User: An arginine sits among the largely hydrophobic strands of this site on a peptidyl-glycine alpha-amidating monooxygenase-like protein from amniotes.

The target sequence is: MYLMMSVNTVIPPGEKVVDADIACHYKRFPMHLFAYRVHTHKLGKVVSGYRVRNGQWTLVGRQSPQLPQAFYPVEHPVDVSYDDILAARCVFSGEGRTTETHIG

The starting minibinder is: NINNAVVADFDDLEETVGEPQTVESEDKDGETYIFTLTVTKTDNPDLYDYELIIEYPDGDEEIDDFVGPLSDNGLEIQ

Modelled complex:
Amino acid sequence: MYLMMSVNTVIPPGEKVVDADIACHYKRFPMHLFAYRVHTHKLGKVVSGYRVRNGQWTLVGRQSPQLPQAFYPVEHPVDVSYDDILAARCVFSGEGRTTETHIG
Amino acid sequence: NINNAVVADFDDLEETVGEPQTVESEDKDGETYIFTLTVTKTDNPDLYDYELIIEYPDGDEEIDDFVGPLSDNGLEIQ
Repeated sequence: MYLMMSVNTVIPPGEKVVDADIACHYKRFPMHLFAYRVHTHKLGKVVSGYRVRNGQWTLVGRQSPQLPQAFYPVEHPVDVSYDDILAARCVFSGEGRTTETHIG
Repeated sequence: NINNAVVADFDDLEETVGEPQTVESEDKDGETYIFTLTVTKTDNPDLYDYELIIEYPDGDEEIDDFVGPLSDNGLEIQ
């Protein structure tokens, strides 16, 4: 299981869309991604994960973190090799909140 | 890490069932996060209990419990 976590994310109150983007260099043995899980605080709306290679973005998975917590199948399994970038976008909403929410 | 991300890679889940694995990771500012994963069998042979403990630099702790298939080749995004 390869885990990526966004840290130090702040969700302003009343903001409809807040993006938290993360990326890392993959520096381990080649792996083939068959499953993915997304998890956020209650304000999370959508999470997507990608392999980036030579400027090309390949979707690993996209899901609402408010749906059942599970490992979902990667529709088209993705190989990840040394020097690839793994990237993710976490989308939050502060709509209906009156104070900041700190995530991470 | 390229930005505000921390990473933990948990290898050999099948071989370490019932044994906690601990991974330390640093953010871009050098703050340390400690991840401890324990995977245990359920009465269903296709499902495992996952316990993920996250220790934050300030001493706070988060526990994430979930159920799923054994996902040695899985991507976890938080």

How do they fit together?

Expert: That arginine, target R37, forms salt bridges with binder D64 and E76, while the binder's first and last strands flank the target's opening strand. All structures and outcomes here are computed, so they are plausible predictions that no measurement has checked. Each mutant builds on the working design, the best so far.

User: What does I2T/F35K do? Binder I2 touches target A23, C24, H25 and I85, and F35 rests on target L3 and M5.

Expert: This mutant is predicted to bind far more weakly, and it has no reliable pose. Putting a charge against hydrophobic side chains may be costly, though either swap could be responsible.

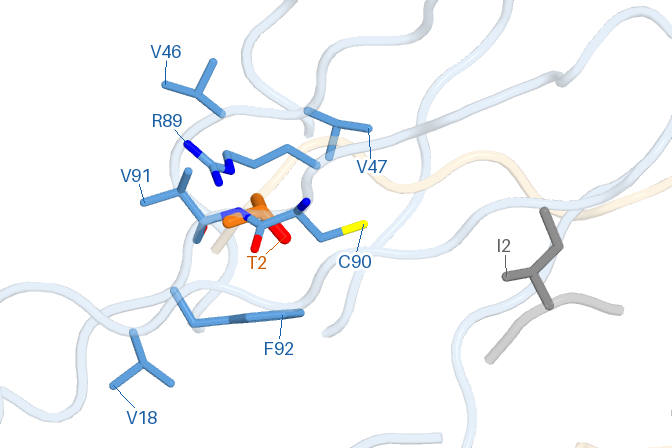
I2T, overlaid on the earlier pose near target V47, R89 and F92, with the old side chain gray, the new orange and target residues blue. Throughout, dashed lines are the polar contacts of just the one model drawn; only those that persist from model to model count as bonds in the text.

User: And P69G, in a loop that leans on target F71?

Expert: Predicted binding is about the same. Glycine only grazes that ring, suggesting the proline contact adds little here.

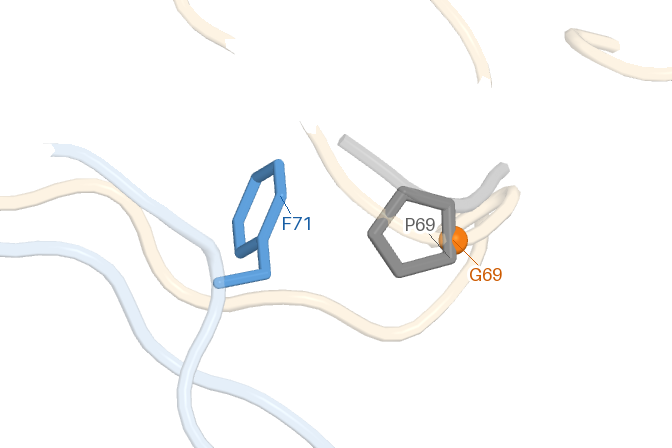
P69G beside target F71.

User: What about D9E/E76F? Binder D9 touches target Y2 and pairs with R28; binder E76 touches target M1 and L3 and pairs with R37.

Expert: The calculation has no real preference. E9 keeps the same partners, while F76 loses the salt bridge but reaches target H39. Added packing may offset the lost charge pair.

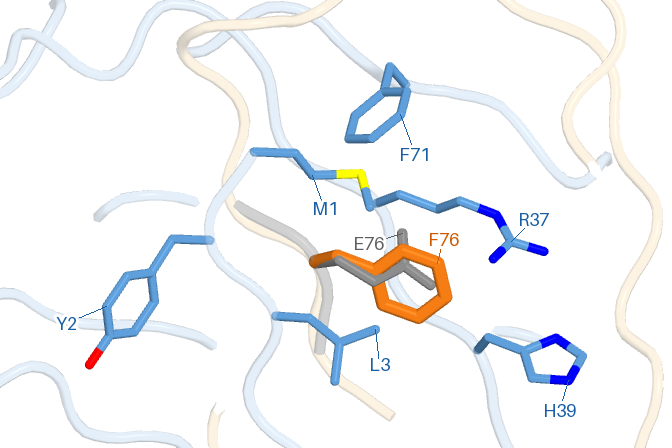
E76F among target M1, L3, R37 and H39.

User: I2V/Y56F alters the binder's contacts with target A23 to H25 and I85, and with target G104. What follows?

Expert: Little changes in predicted binding. F56 still meets target G104, and V2 has no lasting contact, so the binder's tip seems dispensable.

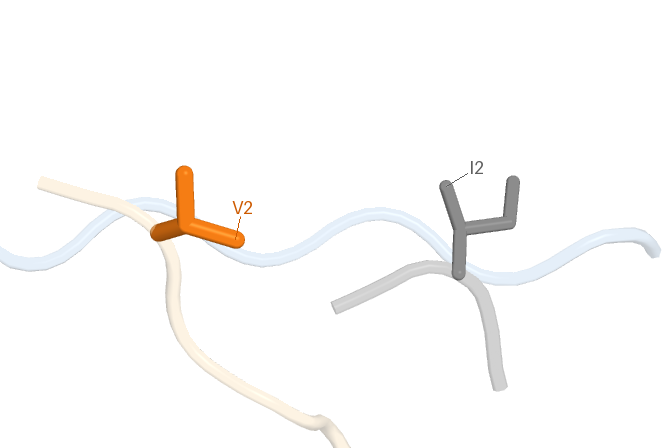
I2V, with the old binder overlaid on the new pose and no target residue near enough to draw.

User: Binder Y33 covers target M5 and V7. How does Y33N fare?

Expert: It comes out level in the calculation. N33 retains only target M5, but binder Y56 now reaches that methionine too and E62 meets target H41, perhaps compensating.

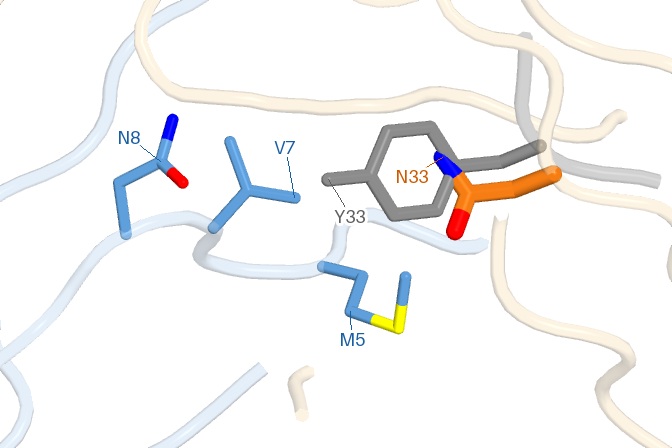
Y33N near target M5, V7 and N8.

User: And N73D, where the asparagine lies against target H32 and F34?

Expert: Modelled binding holds steady. D73 stops packing against target F34 but keeps its backbone hydrogen bond there and its contact with H32, which may be enough.

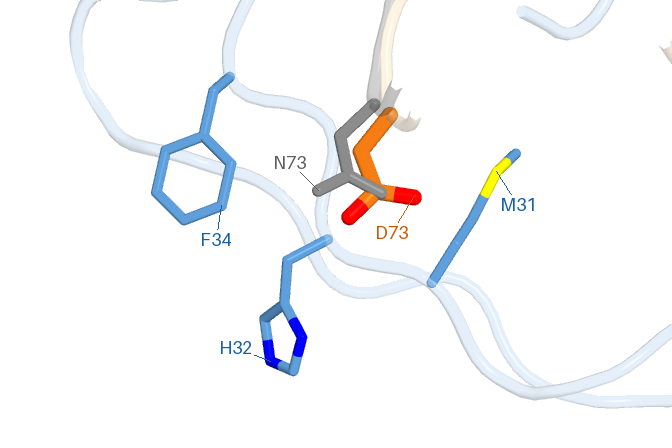
N73D with target M31, H32 and F34.

User: What of L75I/E76F? Binder L75 nestles among target Y2, M4, L33 and V60, and E76 pairs with target R37.

Expert: The pair is neither favored nor disfavored. I75 exchanges target M4 and V60 for Y36, and F76 again reaches target H39. Both keep their backbone hydrogen bonds, which probably helps the strand tolerate them.

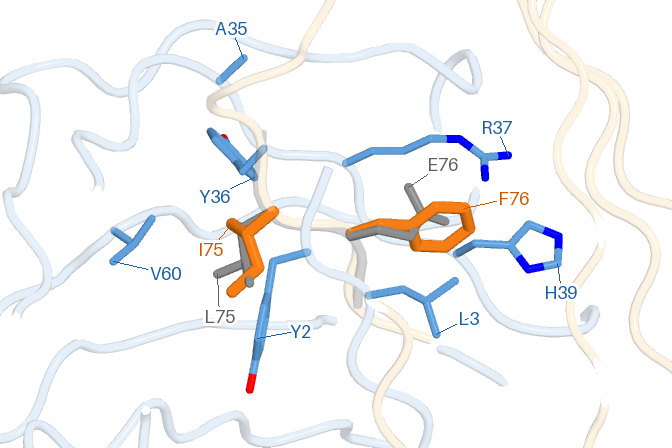
L75I/E76F among target Y2, Y36, R37, H39 and V60.

User: E76D shortens that same acid, which lies against target M1, L3 and R37. Does length matter?

Expert: This mutant is predicted to bind more tightly and becomes the working design. D76 keeps the same contacts, salt bridge included, so they don't explain the gain. Elsewhere, binder E62 gains a hydrogen bond to target H39, and V67 a backbone bond to target F71. The shorter side chain may let the neighboring strand settle closer.

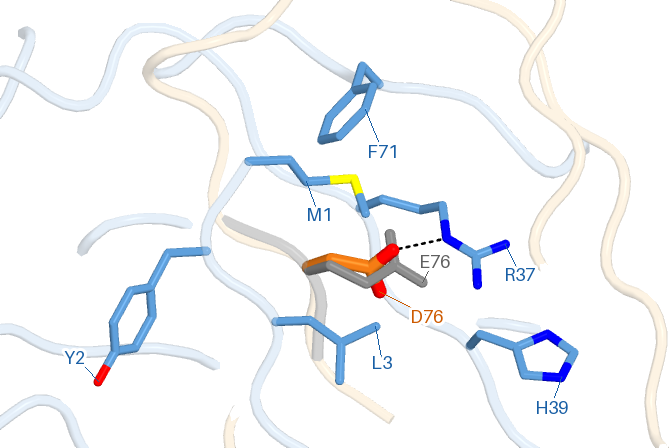
E76D with target R37, H39 and F71.

User: How about A8W/F10L/S71L? These binder positions touch target L3, M1 and F71, respectively.

Expert: The calculation strongly disfavors it and finds no dependable arrangement of the complex. Tryptophan may be too bulky for the alanine's place in the paired strands, but the three effects can't be separated.

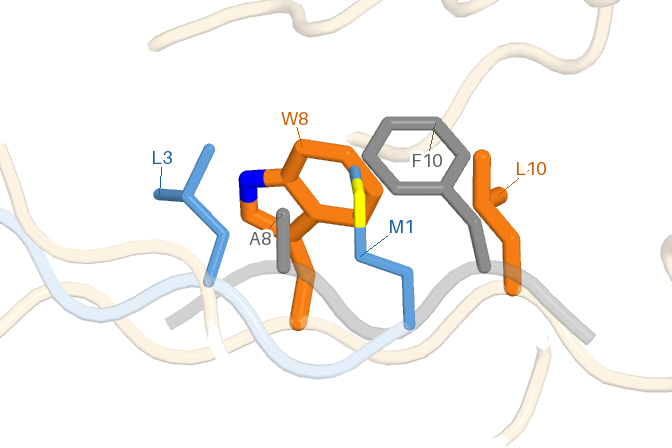
A8W and F10L beside target M1 and L3.

User: In A5V/Y50F/D76S, binder A5 starts against target I22, Y50 against target F71, and D76 paired with target R37. What happens?

Expert: Tighter binding is predicted, and all three swaps join the working design. V5 adds target M4, F50 keeps target F71, and S76 replaces the salt bridge with a hydrogen bond. Binder F66 also gains target M1, and V67 gains target Q69 and A70, though binder S71 leaves target F71. Broader packing may be the reason, with no single swap earning the credit.

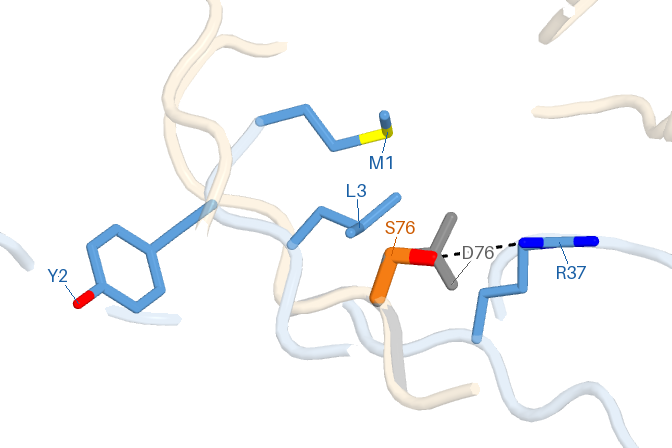
D76S among target M1, Y2, L3 and R37.

User: And A8K/D11A/L37Y? Binder A8 touches target L3, D11 pairs with target R28, and L37 meets target M1.

Expert: It is expected to bind much more weakly. K8 keeps only its backbone bond, A11 loses the salt bridge, and Y37 finds no stable partner. Binder V5, F50 and L52 each lose a contact too, suggesting that the swaps together unsettle the hydrophobic face.

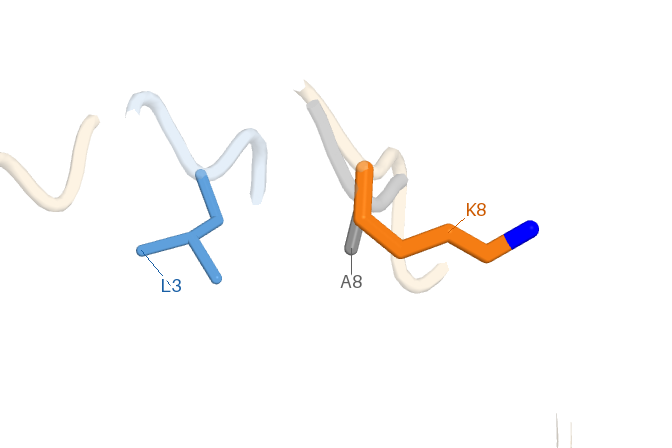
A8K beside target L3.

User: Binder V67 touches target A70 and makes backbone bonds to Q69 and F71. What does V67T do?

Expert: Predicted affinity hardly moves. Threonine loses the side-chain contact but keeps both bonds, so the backbone probably matters more here.

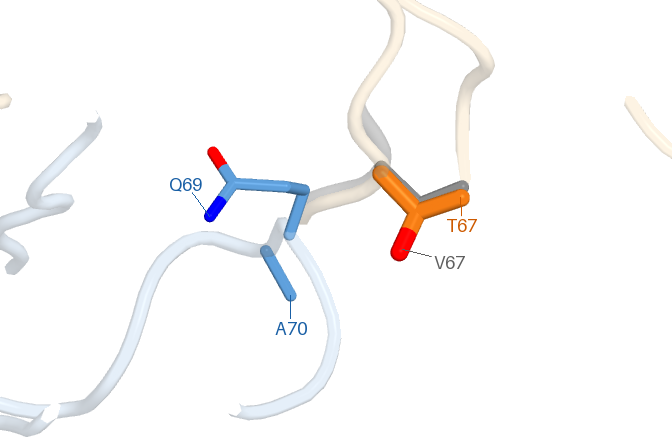
V67T near target Q69 and A70.

User: What about N73D/G74L? Binder N73 touches target H32 and bonds to the F34 backbone, while G74 has just a backbone bond to target Y2.

Expert: The calculation favors this mutant, and both swaps are carried forward. L74 keeps its bond and fits against target M1, F34, A35 and F71, while D73 now bonds to the backbone of target H32. Since N73D alone is neutral in an earlier background, leucine filling a hydrophobic hollow is the likelier cause.

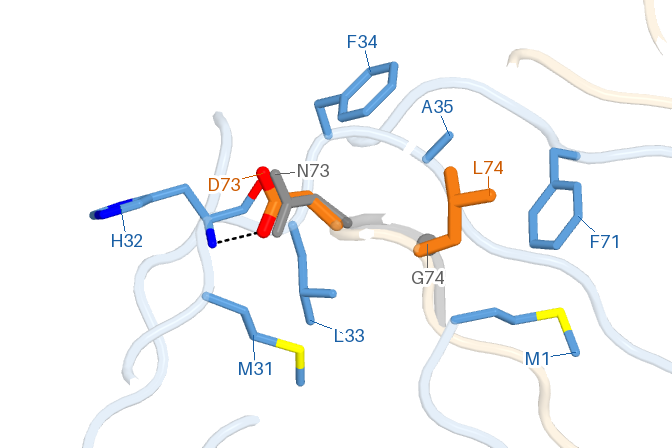
N73D/G74L among target M1, H32, F34, A35 and F71.

User: How does A8E/L75A/Q78Y fare? Binder A8 meets target L3, L75 meets target Y2, M4, L33 and V60, and Q78 meets target M5, R37 and H39.

Expert: Far weaker binding is predicted. Y78 adds target L3, but E8 no longer packs there, and A75 retains only target L33 of its four packing partners. Backbone bonds survive at all three positions, which suggests that strand pairing needs hydrophobic support.

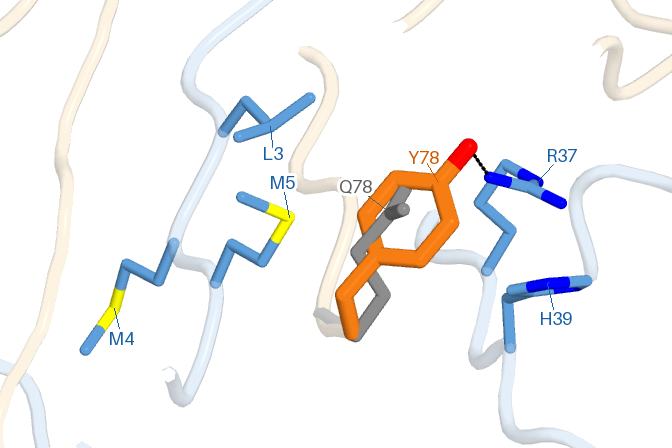
Q78Y with target L3, M5, R37 and H39.

User: And F10L/L74A? Both old side chains touch target M1, and L74 also reaches target F34, A35 and F71.

Expert: This one is predicted to bind more weakly. Neither new side chain covers target M1, and A74 also loses target F34. That fits a need for bulk around the methionine, though each swap's share is unknown.

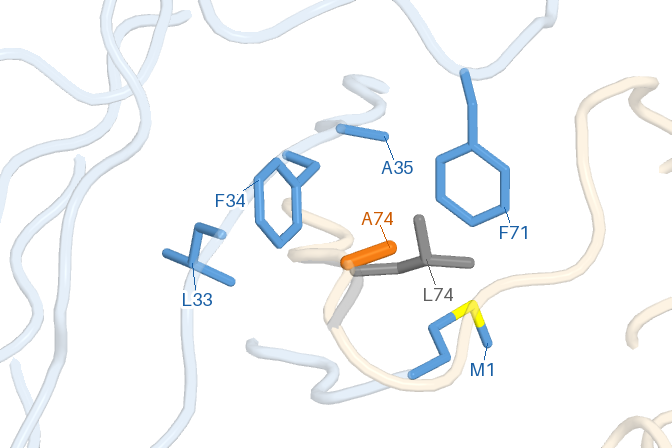
L74A among target M1, F34, A35 and F71.

User: What of I2N/V5A, with binder I2 along target A23 to H25, and V5 on target M4 and I22?

Expert: The calculation rates it about equal. N2 comes loose and A5 loses target M4, so neither contact appears essential in this design.

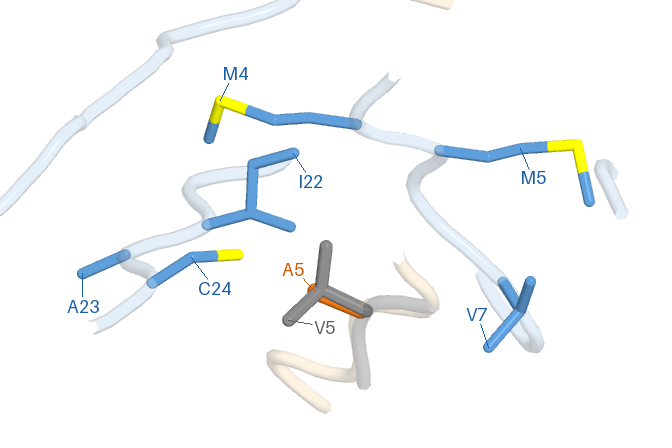
V5A near target M4, I22 and C24.

User: Binder S76 touches target M1 and L3 and hydrogen-bonds to R37. What does S76F do?

Expert: Expected binding stays much the same. The ring lies against target R37 and H39, but the side-chain hydrogen bond goes, as do contacts made by binder F50, L52 and D64. Gains and losses may cancel.

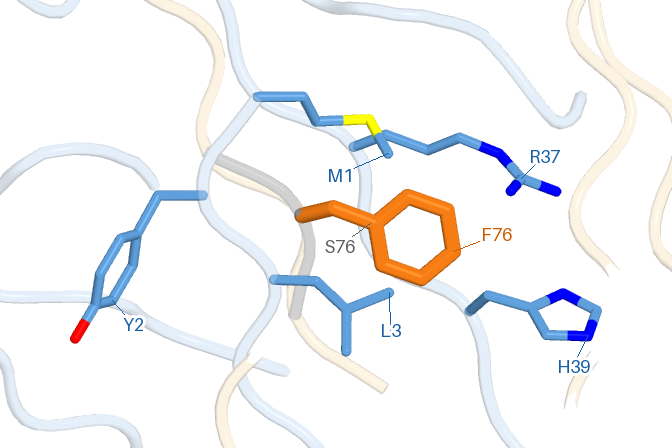
S76F among target M1, L3, R37 and H39.

User: And L13T/D72S/S76D? Binder L13 brushes target M1, D72 bonds to that residue's backbone, and S76 bonds to target R37.

Expert: No clear change in binding is predicted. T13 has no persistent contact, S72 keeps the backbone bond, and D76 restores the salt bridge as binder Q78 loses its bond to the same arginine. One polar contact may simply substitute for another.

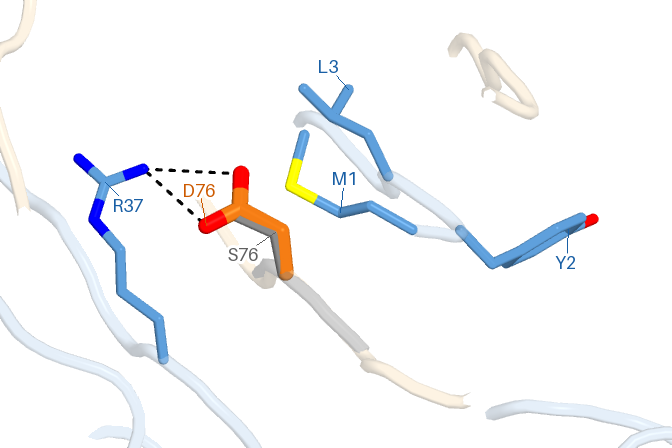
S76D with target M1, Y2, L3 and R37.

User: Which design comes out best overall?

Expert: The one carrying A5V/Y50F/N73D/G74L/E76S, which has a confidently modelled interface and is predicted to bind far more tightly than the start.

Its sequence is: NINNVVVADFDDLEETVGEPQTVESEDKDGETYIFTLTVTKTDNPDLYDFELIIEYPDGDEEIDDFVGPLSDDLLSIQ

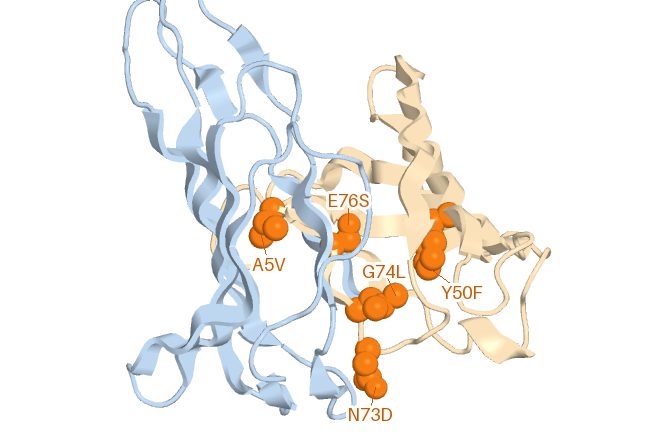
The whole final complex, with the target pale blue, the binder pale orange and side chains that differ from the start as orange spheres.

User: So what does this target want from a binder?

Expert: The predictions favor two binder strands, around positions 6 to 10 and 74 to 78, pairing with the target backbone and supported by hydrophobic side chains. Leucine suits binder position 74, against target M1, F34, A35 and F71, and leucine or isoleucine suits position 75. Binder A8, F10, F35 and L37 cover target M1, L3 and M5, apparently calling for a small residue at 8 and larger nonpolar ones at the others.

Facing target R37, binder position 76 needs no charge. Aspartate is favored over glutamate, yet serine, phenylalanine and aspartate fare alike in the later designs. Binder positions 2, 33, 67 and 69 tolerate losing contacts.

The predictions argue against charge or bulk at binder position 8, charge at 35, and shrinking 10, 74 or 75. Each of those warnings rests on combined swaps, so the firmest lesson is to keep the hydrophobic face intact as a whole.